The target is a peroxiredoxin family protein from Puia sp.: MGYVTHLIYTPLIAFMALAAETFAQGTPPPAAIMPDFTFRTAPGKTLTPADIPRDKPALIVFVDVDCDHCRQAVQEMNDSAVLLSRVHLYIASLAAAPQLKAFAGKYGPRLKAEWLSDPDARNMVRFNPVRYPAMFLYSPDKRLLDYEDNVETIFRIERSIRAFRRL

The starting design is an 88-residue minibinder: DERALDSPDAQLRFLTEAVREAFEASGVRFGAALRVPFVRLHEENLDEFGELARRLYRASRAGDPAERDATTLEVLERFAAFLEEQAQ

The site has two parts. A largely hydrophobic helix near the target's N-terminus presents Tyr9, Leu12, Ile13, Met16 and Phe23 to the binder's first and fourth helices. A more mixed surface, including the target's Asp64, Leu94, Asp120 to Arg126, and Tyr132, meets the binder's second helix, the loop before it and the start of its first helix. All structures and outcomes here are computed, so every effect on binding is a prediction.

The first round combines Ala33Leu and Glu43Ala in the binder's second helix, and the pair is computed to be strongly unfavorable. Ala33 rests on the target's Tyr132, whereas the leucine lies against target Ala20. Trimming Glu43 removes its salt bridge with target Arg126. Either the extra bulk or the lost charge could be responsible, and the starting design stays.

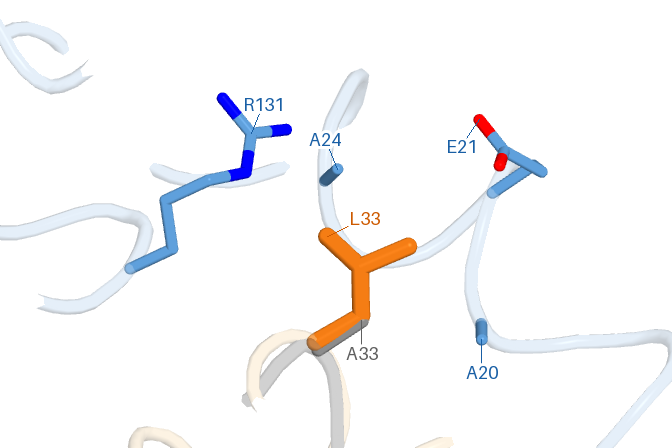
Ala33Leu near target Ala20, Glu21, Ala24 and Arg131, with the old binder laid onto the new pose, the old side chain gray, the new one orange and target residues blue. Dashes in these pictures mark polar contacts in a single prediction; only those that persist from model to model count as bonds in the text.

Thr72Ile and Glu84Leu, both in the fourth helix, leave predicted binding about unchanged. Isoleucine sits against the target's Tyr9, as threonine does, and Leu84 settles onto target Phe15, which the glutamate only grazes. The binder's Leu76 and Glu77 also pick up contacts along the target helix. This added packing brings no net benefit, and neither mutation is kept.

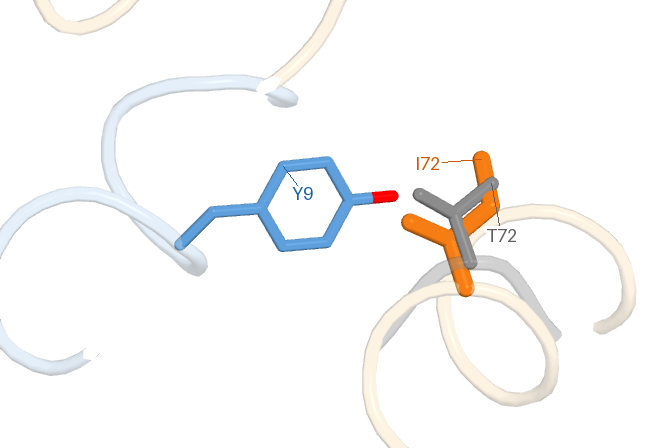
Thr72Ile beside the target's Tyr9.

Pro8Glu together with Arg35Gln gives a better predicted binder. Pro8, in the first helix, has no lasting contact with the target, while the glutamate just reaches target Arg122. Gln35, in the second helix, preserves the arginine's packing on target Leu94 and its hydrogen bond to the backbone of target Pro119. Both mutations make the binder more negative near the target's arginines, which may help, though their contributions cannot be separated. This becomes the best design so far.

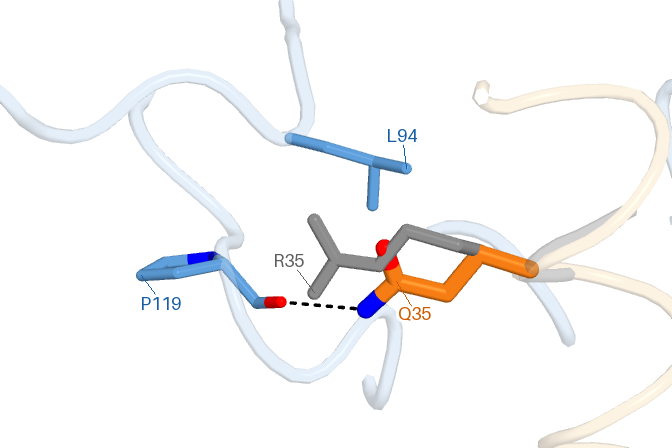
Arg35Gln with target Leu94 and Pro119.

Arg29Met, in the loop before the second helix, is predicted to diminish binding sharply. The arginine forms a salt bridge with the target's Asp64 and lies against its Asp66. Methionine merely brushes Asp66, and the binder's Ala32 also loses its packing on Asp64. A neutral chain seems a poor substitute for a positive charge at this acidic spot, so Arg29 stays.

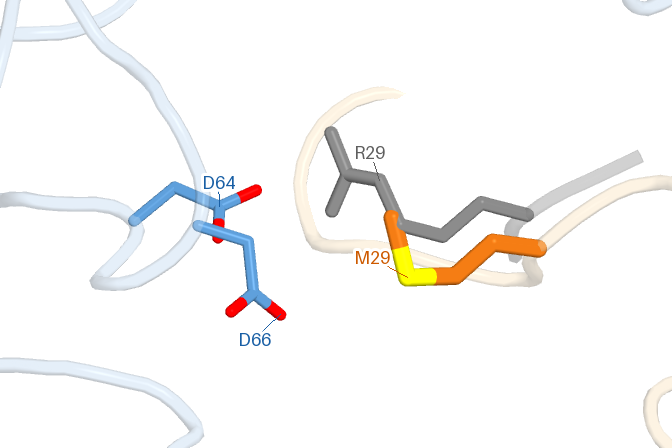
Arg29Met near target Asp64 and Asp66.

With Ala33Met and Pro37Arg in the second helix, the design is a much poorer predicted binder. Met33 extends from the alanine's contact with Tyr132 across target residues Pro129 to Tyr132. Arg37 reaches target Phe23 and Thr27, where proline has no steady partner. Meanwhile the binder's Arg29 comes away from target Asp66, suggesting that the larger side chains disturb the seating of the nearby loop. Both are discarded.

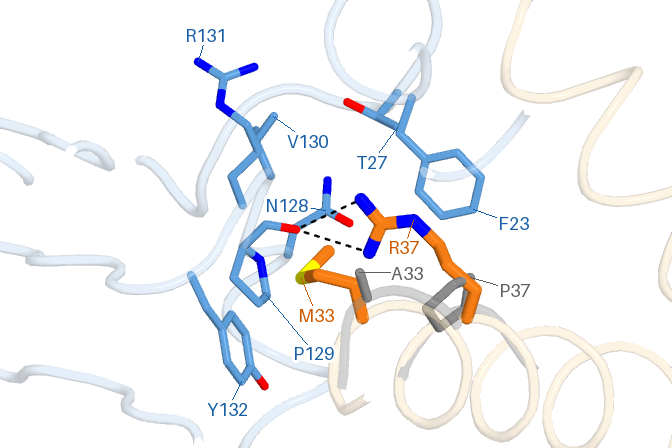
Ala33Met and Pro37Arg among target Phe23, Thr27 and Asn128 to Tyr132.

Thr72Ile by itself, now on the design carrying Glu8 and Gln35, is computed to be highly unfavorable. Both side chains lean on the target's Tyr9, but in the second helix the binder's Ala32 loses its backbone hydrogen bond and its packing with target Asp64. The local contacts do not explain that distant change, or why the earlier pairing with Glu84Leu was neutral. Threonine remains.

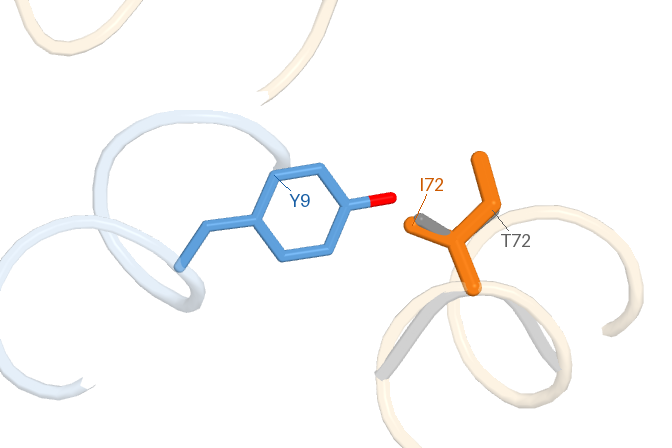
Thr72Ile and target Tyr9, with the old binder laid onto the new pose.

The next round pairs Pro37Arg with Glu84Met, and is predicted to diminish binding. Neither original residue holds a steady target contact in the best design so far. Arg37 only skims the target's Phe23, Ala24 and Val130, while Met84 rests on its Phe15. The binder's Leu73 gains target Ile8, but Arg29 again leaves target Asp66. That loss accompanies both Pro37Arg variants, hinting at a shared cause, and the pair is dropped.

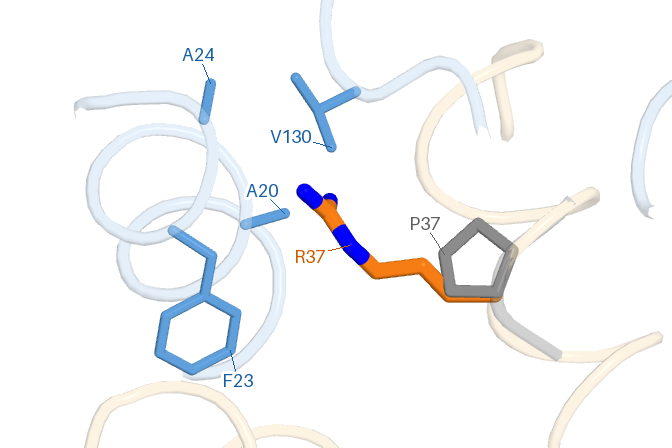
Pro37Arg near target Ala20, Phe23, Ala24 and Val130.

Arg13Met in the first helix and Phe79Leu in the fourth make a far poorer predicted binder. Arg13 forms a salt bridge with the target's Asp120, and the methionine finds no stable partner. Leu79 keeps the phenylalanine's contact with target Met16, which the binder's Leu34 now touches too. The missing salt bridge is the more visible explanation, although the smaller side chain at 79 may also matter. Neither is retained.

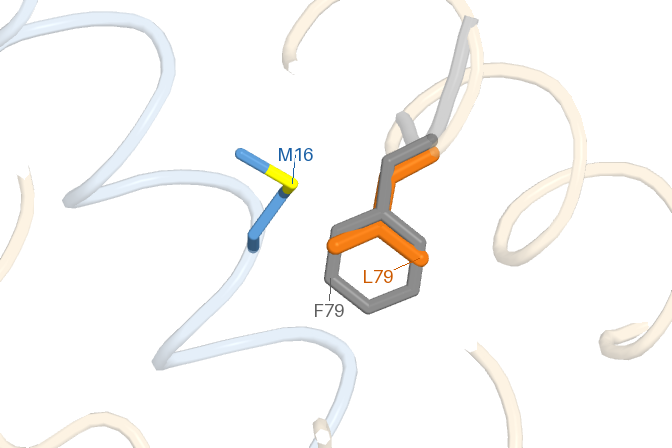
Phe79Leu and target Met16, with the old binder laid onto the new pose.

Arg29His with Leu73Ile is computed to be unfavorable. Histidine, shorter and mostly neutral, barely reaches the target's Asp64 and Asp66, so the salt bridge goes. In the fourth helix, Ile73 adds target Ile8 to the leucine's contact with Tyr9. The binder's Arg68 gains target Met1, but Ala32 loses packing on target Asp64, and Ala80 on target Leu12. The result fits a need for arginine at 29 without isolating it, and the design stays as it was.

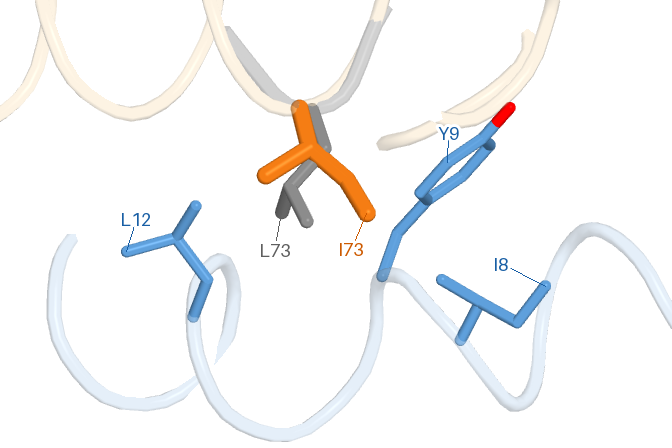
Leu73Ile beside target Ile8, Tyr9 and Leu12.

Asp69Arg, early in the fourth helix, is predicted to diminish binding substantially. The aspartate touches the target's Thr5 and hydrogen-bonds to its Tyr9. Arginine spreads over Thr5, Ile8 and Tyr9 but gives up that bond, while the binder's Glu84 gains target Phe15. A short, acidic hydrogen-bond acceptor apparently suits this position better than a long, positive side chain, and Asp69 is retained.

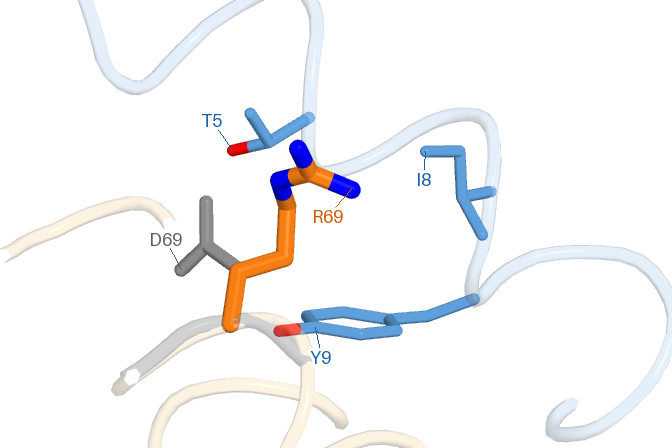
Asp69Arg with target Thr5, Ile8 and Tyr9, the old binder laid onto the new pose.

Ala32Leu, at the start of the second helix, yields a much poorer predicted binder. The alanine nestles among the target's Asp64, Leu94 and Tyr132, with its backbone hydrogen-bonded to Asp64. With leucine there, the complex has no reliably modeled arrangement. The likely reason is that a space fitting a methyl group cannot take a branched chain, so alanine stays.

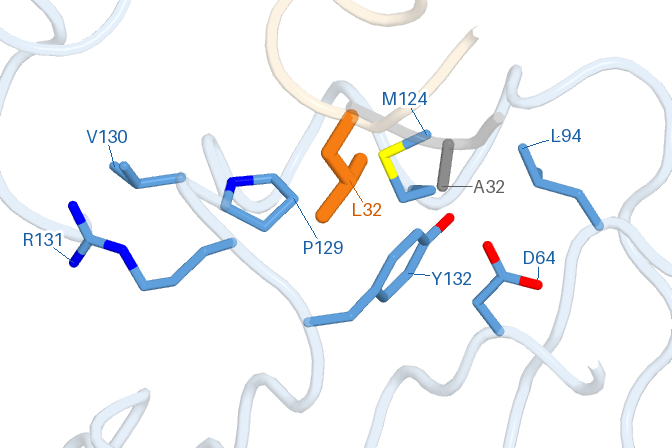
Ala32Leu amid target Asp64, Leu94, Met124 and Pro129 to Tyr132.

Leu83Tyr, late in the fourth helix, is computed to be roughly neutral. Leucine contacts the target's Met16, and the tyrosine ring covers Phe15, Ala19 and Ala20 as well. The binder's Leu73 and Glu84 also gain target Ile8 and Phe15, respectively. There seems to be room for a ring here but no clear reward, and the mutation is not carried forward.

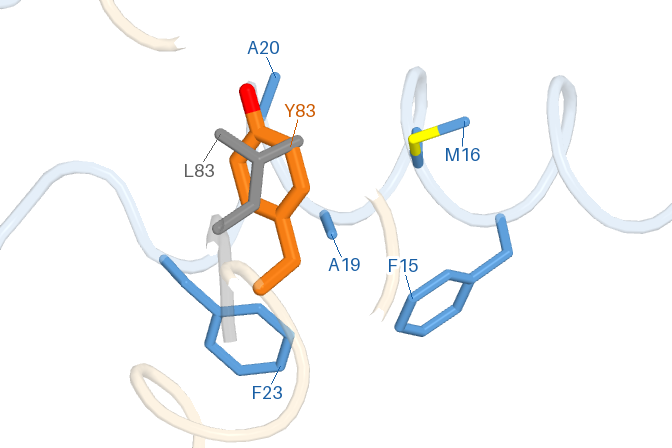
Leu83Tyr against target Phe15, Met16, Ala19, Ala20 and Phe23.

Leu34Tyr, in the second helix, is predicted to boost binding. Leucine packs against the target's Ala20, whereas tyrosine lightly touches Met16, Ala17 and Ala20. The binder's Leu73 gains target Ile8, and Leu76 loses target Met16. The two target alanines may leave space for a flat ring, but such light contacts do not fully explain the gain. Tyr34 joins Glu8 and Gln35 in the best design so far.

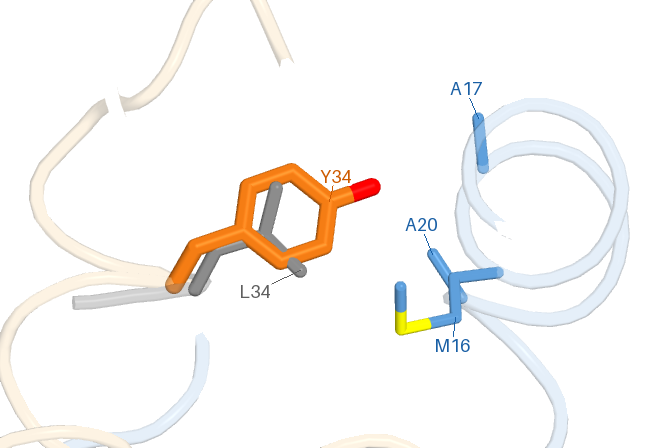
Leu34Tyr beside target Met16, Ala17 and Ala20.

Ala33Met and Thr72Ile together are computed to be very unfavorable. Ala33 now only grazes the target's Val130 and Tyr132. Methionine packs on target Ala20, Val130 and Arg131 and makes a backbone hydrogen bond with Val130, while Ile72 keeps threonine's contact with target Tyr9. The binder's Tyr34 packs more firmly and Asp69 hydrogen-bonds to Tyr9, but Ala32 loses its bond to target Asp64 and its contact with Leu94, and Glu77 leaves target Leu12. Thr72Ile alone also broke that Ala32 bond, so methionine cannot simply take the blame. Both are set aside.

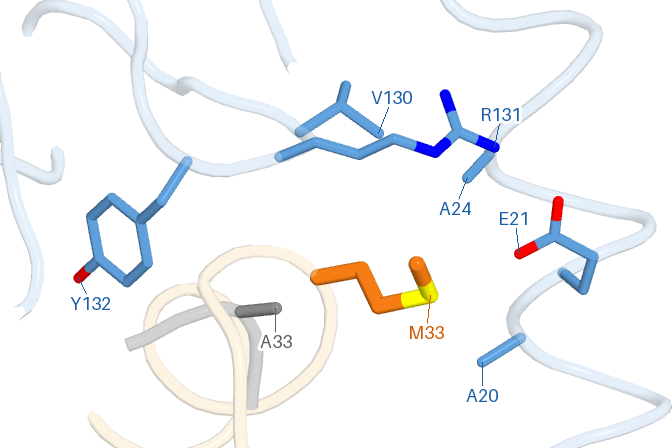
Ala33Met among target Ala20, Glu21, Ala24 and Val130 to Tyr132.

Combining Leu12Gln with Asp69Tyr is predicted to diminish binding greatly. In the best design so far, the binder's Leu12, in the first helix, sits at the fringe of target Asp120 and Arg122, and Asp69 lightly meets target Ile8 and Tyr9. The variant has no dependable docking position. Those slight contacts explain little, though a bulky residue at 69 has fared badly before. Neither mutation is adopted.

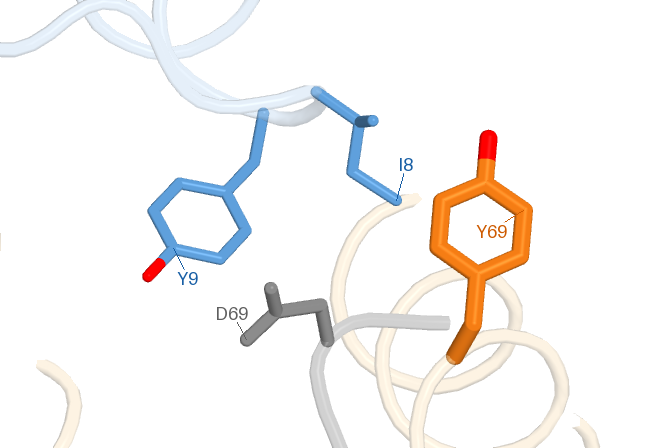
Asp69Tyr near target Ile8 and Tyr9, with the variant laid onto the earlier design's pose.

Ala32Met with Leu83Trp is a far poorer predicted binder. These replace the alanine tucked against target Asp64, Leu94 and Tyr132 and the leucine lying on target Met16 and Phe23, and the resulting complex cannot be placed with confidence. Since leucine at 32 did the same and tyrosine at 83 was tolerated, crowding at 32 is the likelier cause, although tryptophan may contribute. The original residues remain.

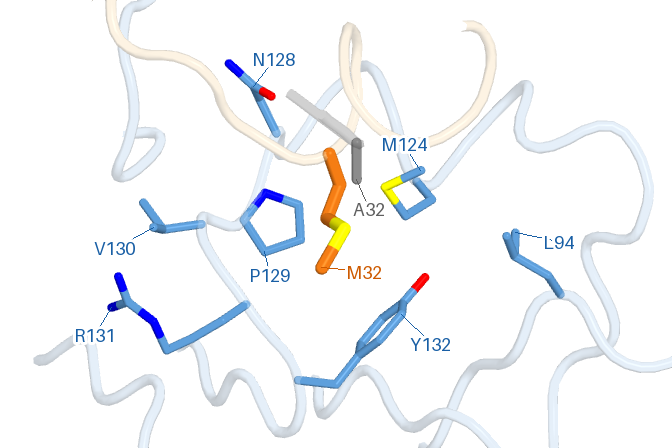
Ala32Met with target Leu94, Met124 and Asn128 to Tyr132.

Leu76Trp, midway along the fourth helix, is computed to be strongly unfavorable. Leucine fits against the target's Tyr9 and Ile13, and with tryptophan no trustworthy binding geometry emerges. The large, rigid indole probably cannot fit where these helices already meet closely, so Leu76 stays.

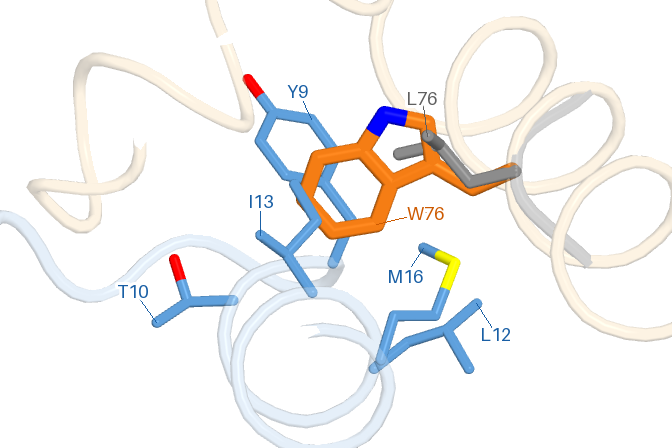
Leu76Trp near target Tyr9, Thr10, Leu12, Ile13 and Met16, with the variant laid onto the earlier design's pose.

Glu84Leu on its own is predicted to diminish binding markedly. The glutamate now lies against the target's Phe23, and the leucine variant has no convincing bound arrangement. The contacts offer no clear reason, since leucine ought to suit an aromatic neighbor and was tolerated alongside Thr72Ile in the starting design. Glu84 is kept.

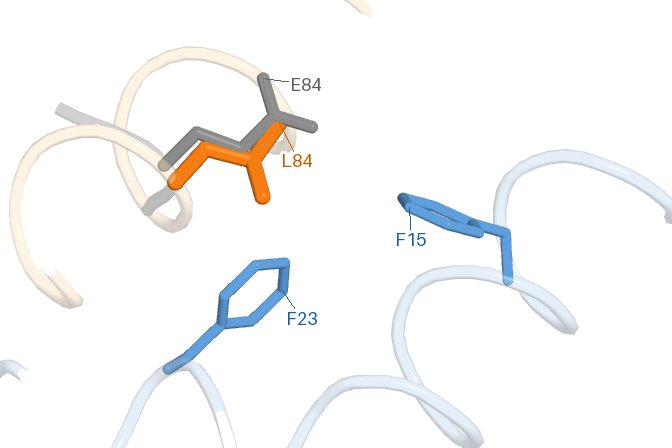
Glu84Leu near target Phe15 and Phe23, with the variant laid onto the earlier design's pose.

The overall best design carries Pro8Glu, Leu34Tyr and Arg35Gln, and is a far better predicted binder than the start, with a confidently modeled interface: DERALDSEDAQLRFLTEAVREAFEASGVRFGAAYQVPFVRLHEENLDEFGELARRLYRASRAGDPAERDATTLEVLERFAAFLEEQAQ

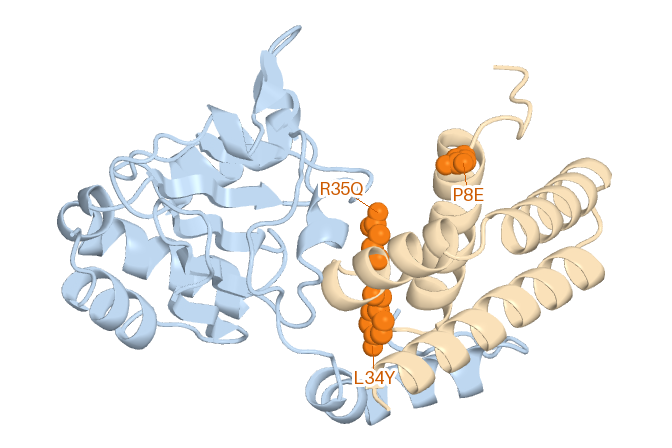
The final complex, with the target pale blue, the binder pale orange and the side chains that differ from the start as orange spheres.

For this target, the predictions favor a close hydrophobic fit along its N-terminal helix. The binder's Phe23, Val28, Leu73, Leu76, Phe79 and Leu83 cover that surface, while Val36 and Val39 meet target Val125 on the other part of the site. Charged partners complete the interface: binder Arg29 for target Asp64, Arg13 for Asp120, and Asp9 and Glu43 for the patch formed by Arg122 and Arg126. Of these, only Arg29 has support from a single mutation.

The predictions also favor alanine at binder position 32, where the backbone approaches target Asp64, tyrosine at 34, and Glu8 with Gln35 as a pair. They weigh against bulk at 32, tryptophan at 76 and arginine at 69 and, on evidence from paired mutations only, against larger residues at 33 or arginine at 37. Thr72 and Glu84 are best left in place, since hydrophobic replacements bring no predicted gain and can cost a great deal. Throughout, extra contacts alone are a poor guide, and the favored designs preserve the fit around the binder's Arg29 and Ala32.